Biochemist: The target is a carrier domain-containing protein from Actinomycetes.

Target sequence: MPDATLTAELKDYLESEALIRFGEEITEDTDLFKAGVLDSFGYIALMNHLHERYGVELGEELLDSVRVSLRAIVELVEASAVPSAAHGEDGR

Starting minibinder: RRRFNREEFKRNAEELIEILKELFGEDGDPLIFSFEEELEKNEDNERVQRFVRQFLRYLKRLVRRRRSESFKRFILIIAEDFLERVRNR

Folding the sequences together gives this model.
Amino acid sequence: MPDATLTAELKDYLESEALIRFGEEITEDTDLFKAGVLDSFGYIALMNHLHERYGVELGEELLDSVRVSLRAIVELVEASAVPSAAHGEDGR
Amino acid sequence: RRRFNREEFKRNAEELIEILKELFGEDGDPLIFSFEEELEKNEDNERVQRFVRQFLRYLKRLVRRRRSESFKRFILIIAEDFLERVRNR
């Protein structure tokens, strides 16, 4: 049950900061690392971003998933985030 | 000269290398030599400068809390991908 708001935010991050273009070729289930659209530069920046934005510290967990995909990132952030993490309702 | 301070890059690179040496020990020497060589070749590369800063920031948070073989394997994958990307540029 991926959070639509979180999915949209991470998709926007990946498009703007990692220059990934989601569409017909790159979908929410595409392995971004194997496809070469997310490299080591982007991966580490993403890990720092997740920590700064959501208070979540990820690393090998994403590479251990079946695919390094947008869906997998969202699921891991949801599984790792503190339940009181701000979104929509608090904004602060 | 750019706002990315060359001295800052060299300090960050040195600190990053020390952390990698601590993490991998002597078994990491071939990787460490390759990584160090590419950092020197790319000290004026803005993307590499940013990567070194980001990677150092990440590792400084994690190295005291994670020393598992799976974490080491993850860091190895990141370092090897970096080498591939900068060499094929």

All structures and binding effects here are computed, not measured, with outcomes coming from scores given to modelled interfaces.

The first variant changes binder Gln54 to Ile. This glutamine, in helix 3, touches the target's Ala45 and hydrogen-bonds to its Asn48. What happens?

Structural biologist: It is predicted to be harmful. Isoleucine adds contact with target Phe41 and Ile44, keeping the backbone bond to Asn48 but losing the side-chain one. Its branching near the backbone may suit this helix poorly.

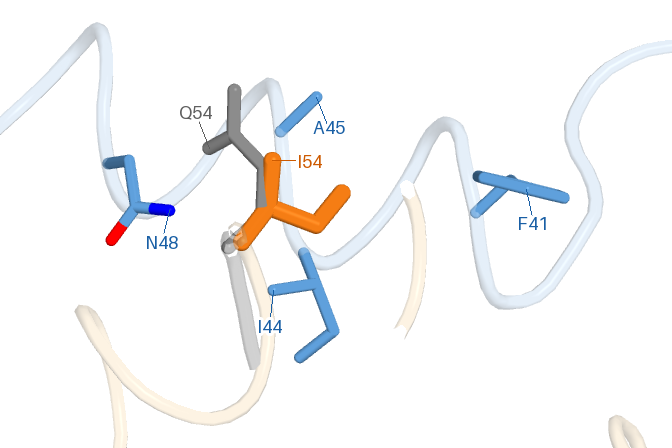
Gln54 to Ile beside target Phe41, Ile44, Ala45 and Asn48, with the old side chain gray, the new one orange and target residues blue. Each close-up shows one of several predicted models, with close polar atoms joined by dashes; only those that persist from model to model count as bonds in the text.

Biochemist: And Gln54 to Leu, at that same spot?

Structural biologist: The score is essentially unchanged, so glutamine stays. Leucine rests against target Ala45 and Asn48, suggesting that the side-chain hydrogen bond is dispensable.

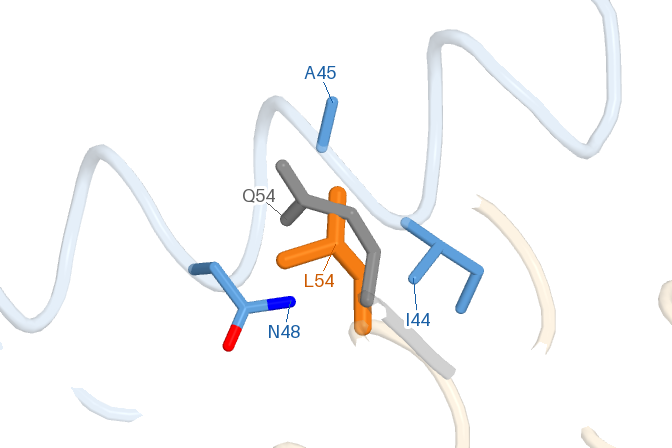
Gln54 to Leu beside target Ile44, Ala45 and Asn48.

Biochemist: Also in helix 3, binder Phe51 lies against the target's Phe41 and Ile44. How does Phe51 to Leu fare?

Structural biologist: It is far inferior by the score. Leucine reaches only Phe41, and binder Arg47, Tyr58 and Arg66 lose polar contacts. The larger ring probably seats the helix on this hydrophobic patch.

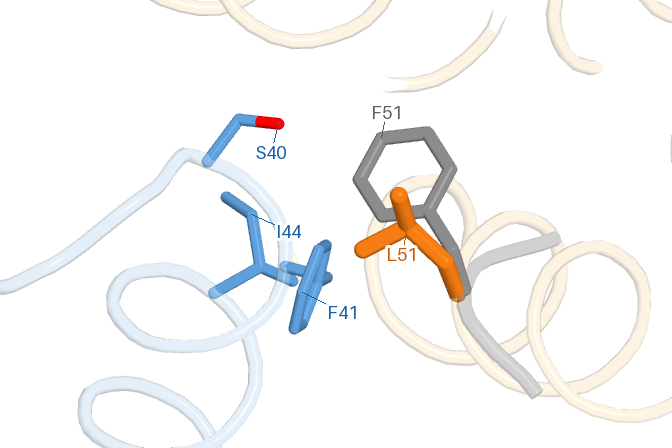
Phe51 to Leu beside target Ser40, Phe41 and Ile44.

Biochemist: Further along, binder Leu62 touches target Glu57. What about Leu62 to Lys?

Structural biologist: That is predicted to be harmful. Lysine forms a salt bridge with Glu57, but binder Tyr58 and Arg66 lose hydrogen bonds to the target's backbone, and Arg66 loses target Glu61. The new pairing seems to cost more than it brings.

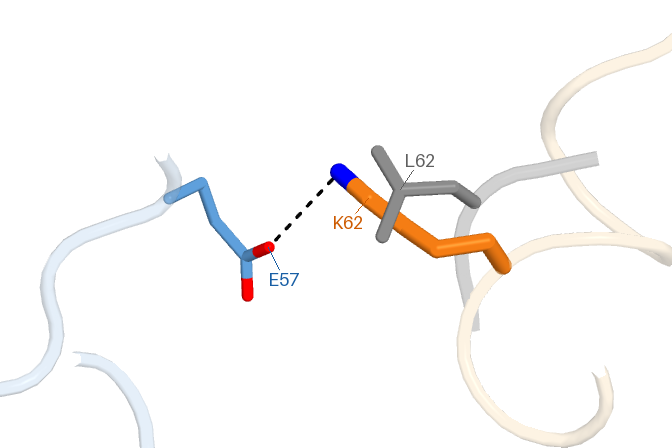
Leu62 to Lys beside target Glu57.

Biochemist: In helix 4, binder Asp81 touches target Phe33 and hydrogen-bonds to Ser40's backbone and side chain. What does Asp81 to Asn do?

Structural biologist: It is predicted to be helpful, and this becomes the best design so far. Asparagine keeps those contacts and adds target Asp39, which now forms a salt bridge with binder Arg85. Removing a negative charge near Asp39 likely relieves repulsion.

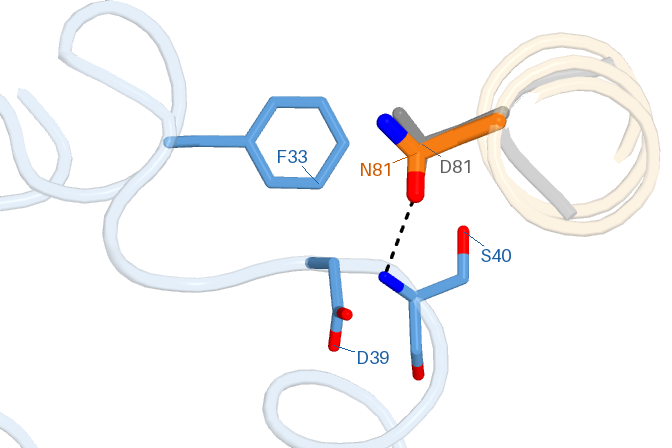
Asp81 to Asn beside target Phe33, Asp39 and Ser40.

Biochemist: Next door, binder Phe82 contacts target Phe41, and its backbone bonds to Ser40. With Asn81 in place, how about Phe82 to Asp?

Structural biologist: The prediction is that it is very harmful. Aspartate hydrogen-bonds to Ser40 but abandons Phe41. A charged group is presumably a poor substitute for aromatic packing, especially with target Asp39 nearby.

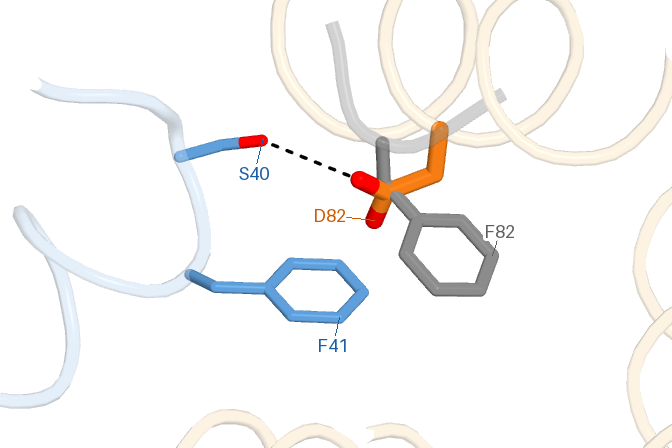
Phe82 to Asp beside target Ser40 and Phe41.

Biochemist: Binder Ile78, also in helix 4, nestles against target Ser40, Tyr43 and Ile44. What comes of Ile78 to Gln?

Structural biologist: By the score, it is greatly inferior. Glutamine hydrogen-bonds to Ser40 but loses Tyr43, and binder Phe51 slips off Ser40 and Ile44. A flexible amide may fill this space poorly.

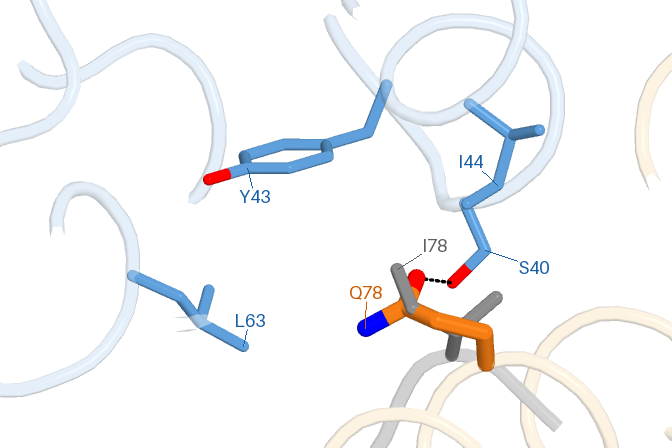
Ile78 to Gln beside target Ser40, Tyr43, Ile44 and Leu63.

Biochemist: Binder Lys21, in helix 1, has no consistent contact with the target. And Lys21 to Arg?

Structural biologist: It is predicted to be harmless, with no gain, so lysine remains. Arginine keeps the charge and also stays clear of the target.

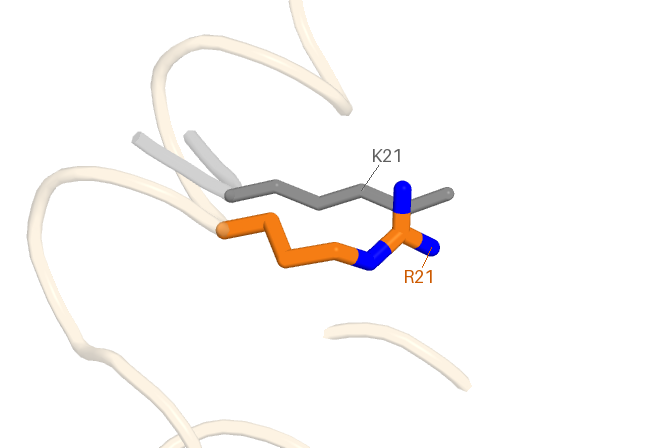
Lys21 to Arg, with no target residue near enough to draw.

Biochemist: Binder Arg66, in a loop, pairs with target Glu60 and Glu61 and bonds to Glu57's backbone. What about Arg66 to Lys?

Structural biologist: The two score about equally, and arginine is retained. Lysine loses the backbone bond but preserves the salt bridges, so positive charge appears to be what matters.

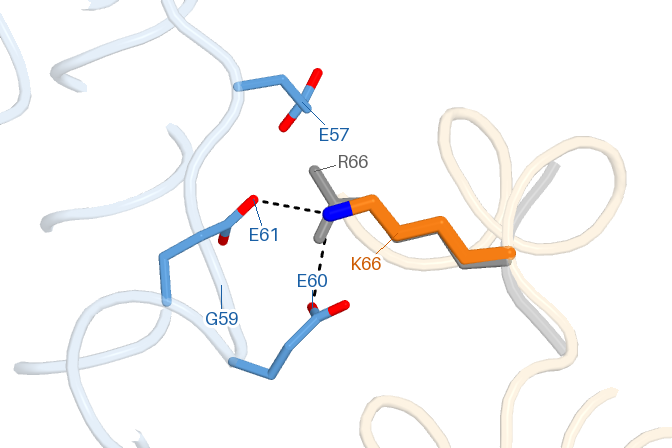
Arg66 to Lys beside target Glu57, Gly59, Glu60 and Glu61.

Biochemist: Binder Gln54 now touches target Ala45 and bonds to Asn48 only through its backbone. What follows from Gln54 to Ala?

Structural biologist: This mutation is predicted to be harmless, though it isn't adopted. Alanine gives up Ala45 and keeps the backbone bond, implying that glutamine's side chain contributes little.

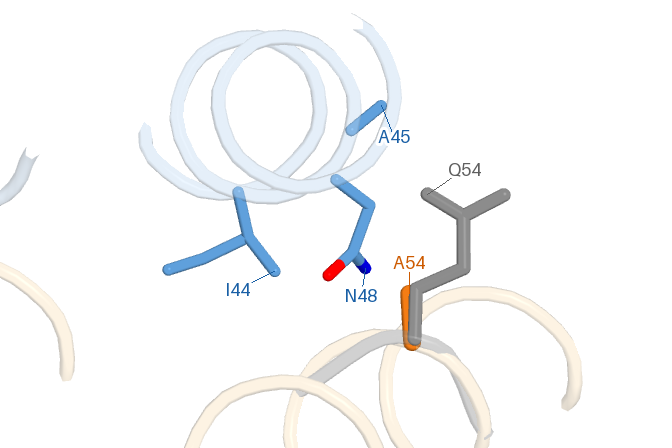
Gln54 to Ala beside target Ile44, Ala45 and Asn48.

Biochemist: Binder Asn81 touches target Phe33 and Asp39 and hydrogen-bonds to Ser40. How does Asn81 to Tyr compare?

Structural biologist: It comes out far inferior by the score. Tyrosine touches the same residues but makes no hydrogen bonds to Ser40, and binder Ile78 loses its backbone bond there too. The site apparently needs a compact polar group.

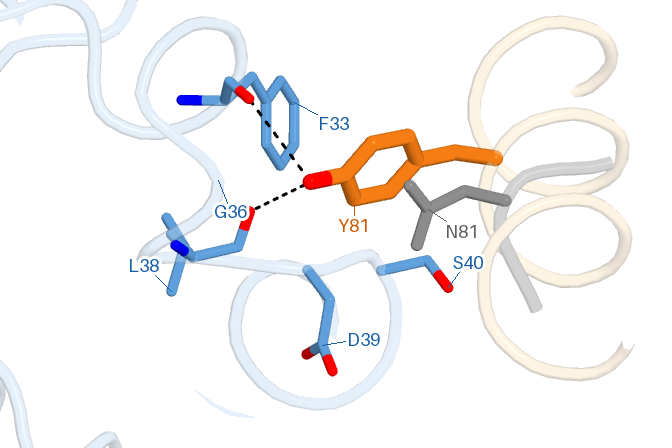
Asn81 to Tyr beside target Phe33, Gly36, Leu38, Asp39 and Ser40.

Biochemist: Binder Arg47, in helix 3, forms a salt bridge with target Asp39 and leans on Phe41. What about Arg47 to Met?

Structural biologist: The change is predicted to be harmful. Methionine keeps Phe41 but cannot pair with Asp39, and binder Phe51 loses Ile44. Arginine likely earns its place by offering both a long chain and a charge.

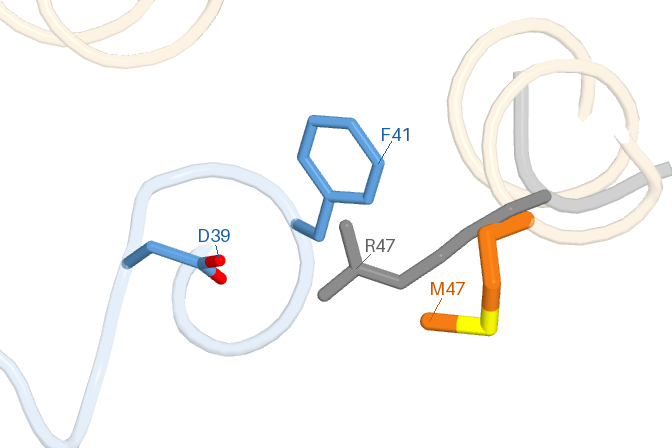
Arg47 to Met beside target Asp39 and Phe41.

Biochemist: Back at binder Ile78, against target Ser40, Tyr43 and Ile44, what does Ile78 to His do?

Structural biologist: It scores about level with the best design so far, so isoleucine stays. Histidine holds those contacts, adds Phe33 and hydrogen-bonds to Ser40 with its side chain. Unlike glutamine it keeps Tyr43, suggesting that polarity is acceptable if the space is filled.

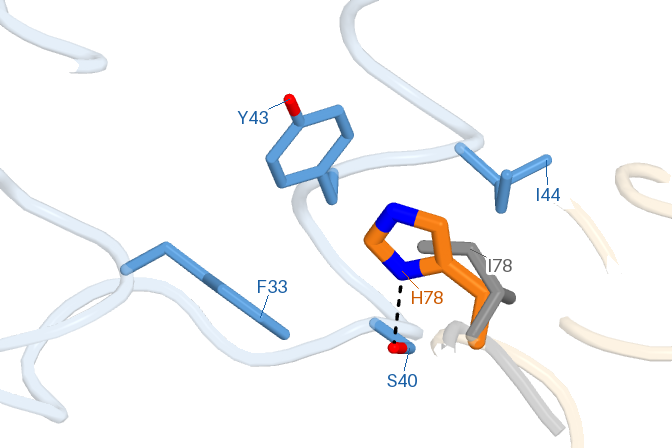
Ile78 to His beside target Phe33, Ser40, Tyr43 and Ile44.

Biochemist: From helix 3, binder Arg61 hydrogen-bonds to target Asn48, lies against His51 and pairs with Glu57. And Arg61 to Asn?

Structural biologist: That variant is inferior by the score. Asparagine manages only a hydrogen bond to His51, probably lacking the reach and charge to span these residues.

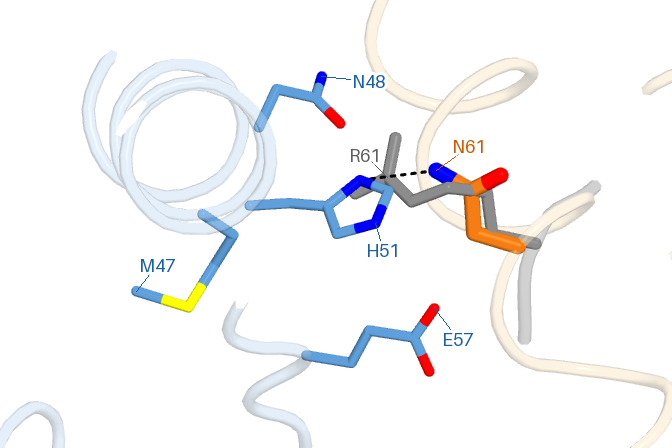
Arg61 to Asn beside target Met47, Asn48, His51 and Glu57.

Biochemist: Binder Asn45 sits in a loop, without lasting contact with the target. What happens with Asn45 to Ser?

Structural biologist: It is superior by the score, giving a new best design so far. Serine makes no regular target contact either. Elsewhere, binder Ser70 gains a hydrogen bond to target Glu60, but the contacts don't explain how the mutation helps.

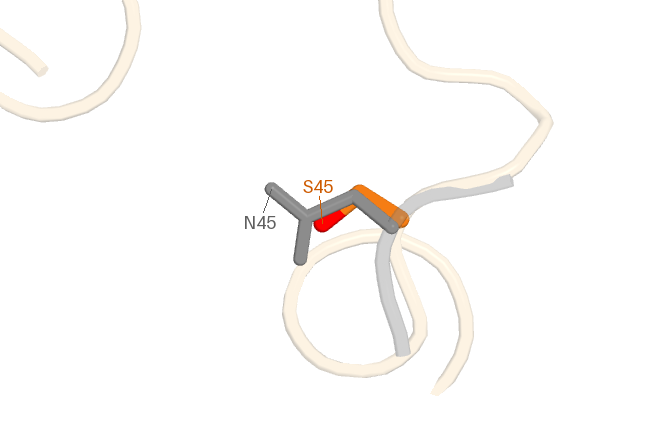
Asn45 to Ser, with no target residue near enough to draw.

Biochemist: With Ser45 carried forward, binder Ile77 in helix 4 touches target Phe33 and Leu63. How about Ile77 to Phe?

Structural biologist: It is predicted to be harmful. The ring meets the same partners, while binder Asn81 loses Phe33. The extra bulk may crowd that neighbor.

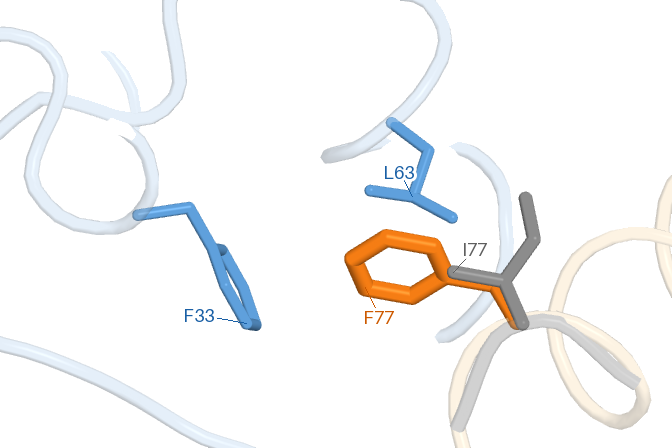
Ile77 to Phe beside target Phe33 and Leu63.

Biochemist: Binder Gln54 still touches target Ala45 and bonds through its backbone to Asn48. What does Gln54 to Leu do in this background?

Structural biologist: Here it is inferior by the score. Leucine again contacts Ala45 and Asn48, but binder Ser70 loses its hydrogen bond to target Glu60, and Ile78 loses packing against Ser40. A mutation's effect seems to depend on the surrounding sequence.

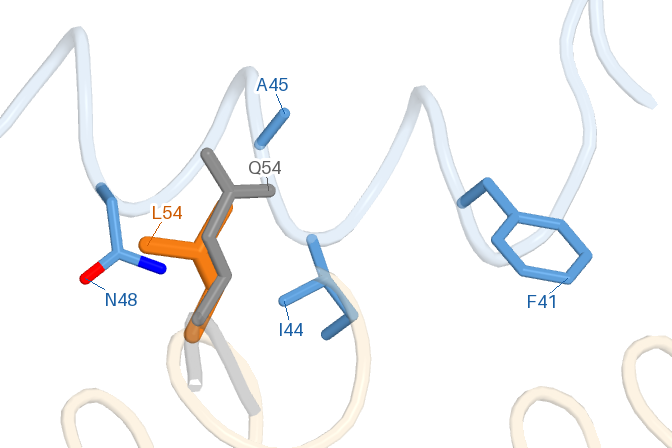
Gln54 to Leu beside target Phe41, Ile44, Ala45 and Asn48.

Biochemist: Which design is best overall?

Structural biologist: The one combining Asp81 to Asn with Asn45 to Ser. It is far superior to the start by the score, and its interface is predicted with confidence.

Final sequence: RRRFNREEFKRNAEELIEILKELFGEDGDPLIFSFEEELEKNEDSERVQRFVRQFLRYLKRLVRRRRSESFKRFILIIAENFLERVRNR

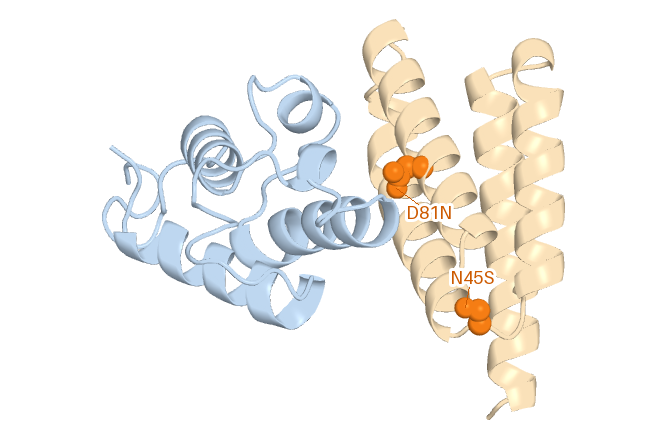
The final complex, with the target pale blue, the binder pale orange and side chains that differ from the start as orange spheres.

Biochemist: So what does this target want from a binder?

Structural biologist: The predictions favor helices 3 and 4 covering the target's Phe41, Tyr43 and Ile44, with aromatic rings at binder positions 51 and 82, isoleucine or histidine at 78, and isoleucine over phenylalanine at 77. Binder Phe55, Tyr58 and Phe74 also pack against the target, though no variant tests them. At 81, a small neutral amide suits target Ser40 and nearby Asp39.

Around that core, they favor positive charges facing the target's acidic residues: binder Arg47 for Asp39, Arg61 for Glu57, and arginine or lysine at 66 for Glu60 and Glu61. Away from the interface, serine is preferred at binder position 45.

In the binder, they argue against shrinking Phe51, acid at 81 or 82, tyrosine at 81, glutamine at 78, and isoleucine or leucine at 54, where glutamine or alanine suffices. They also disfavor lysine at 62, whose new salt bridge comes with the loss of neighboring contacts.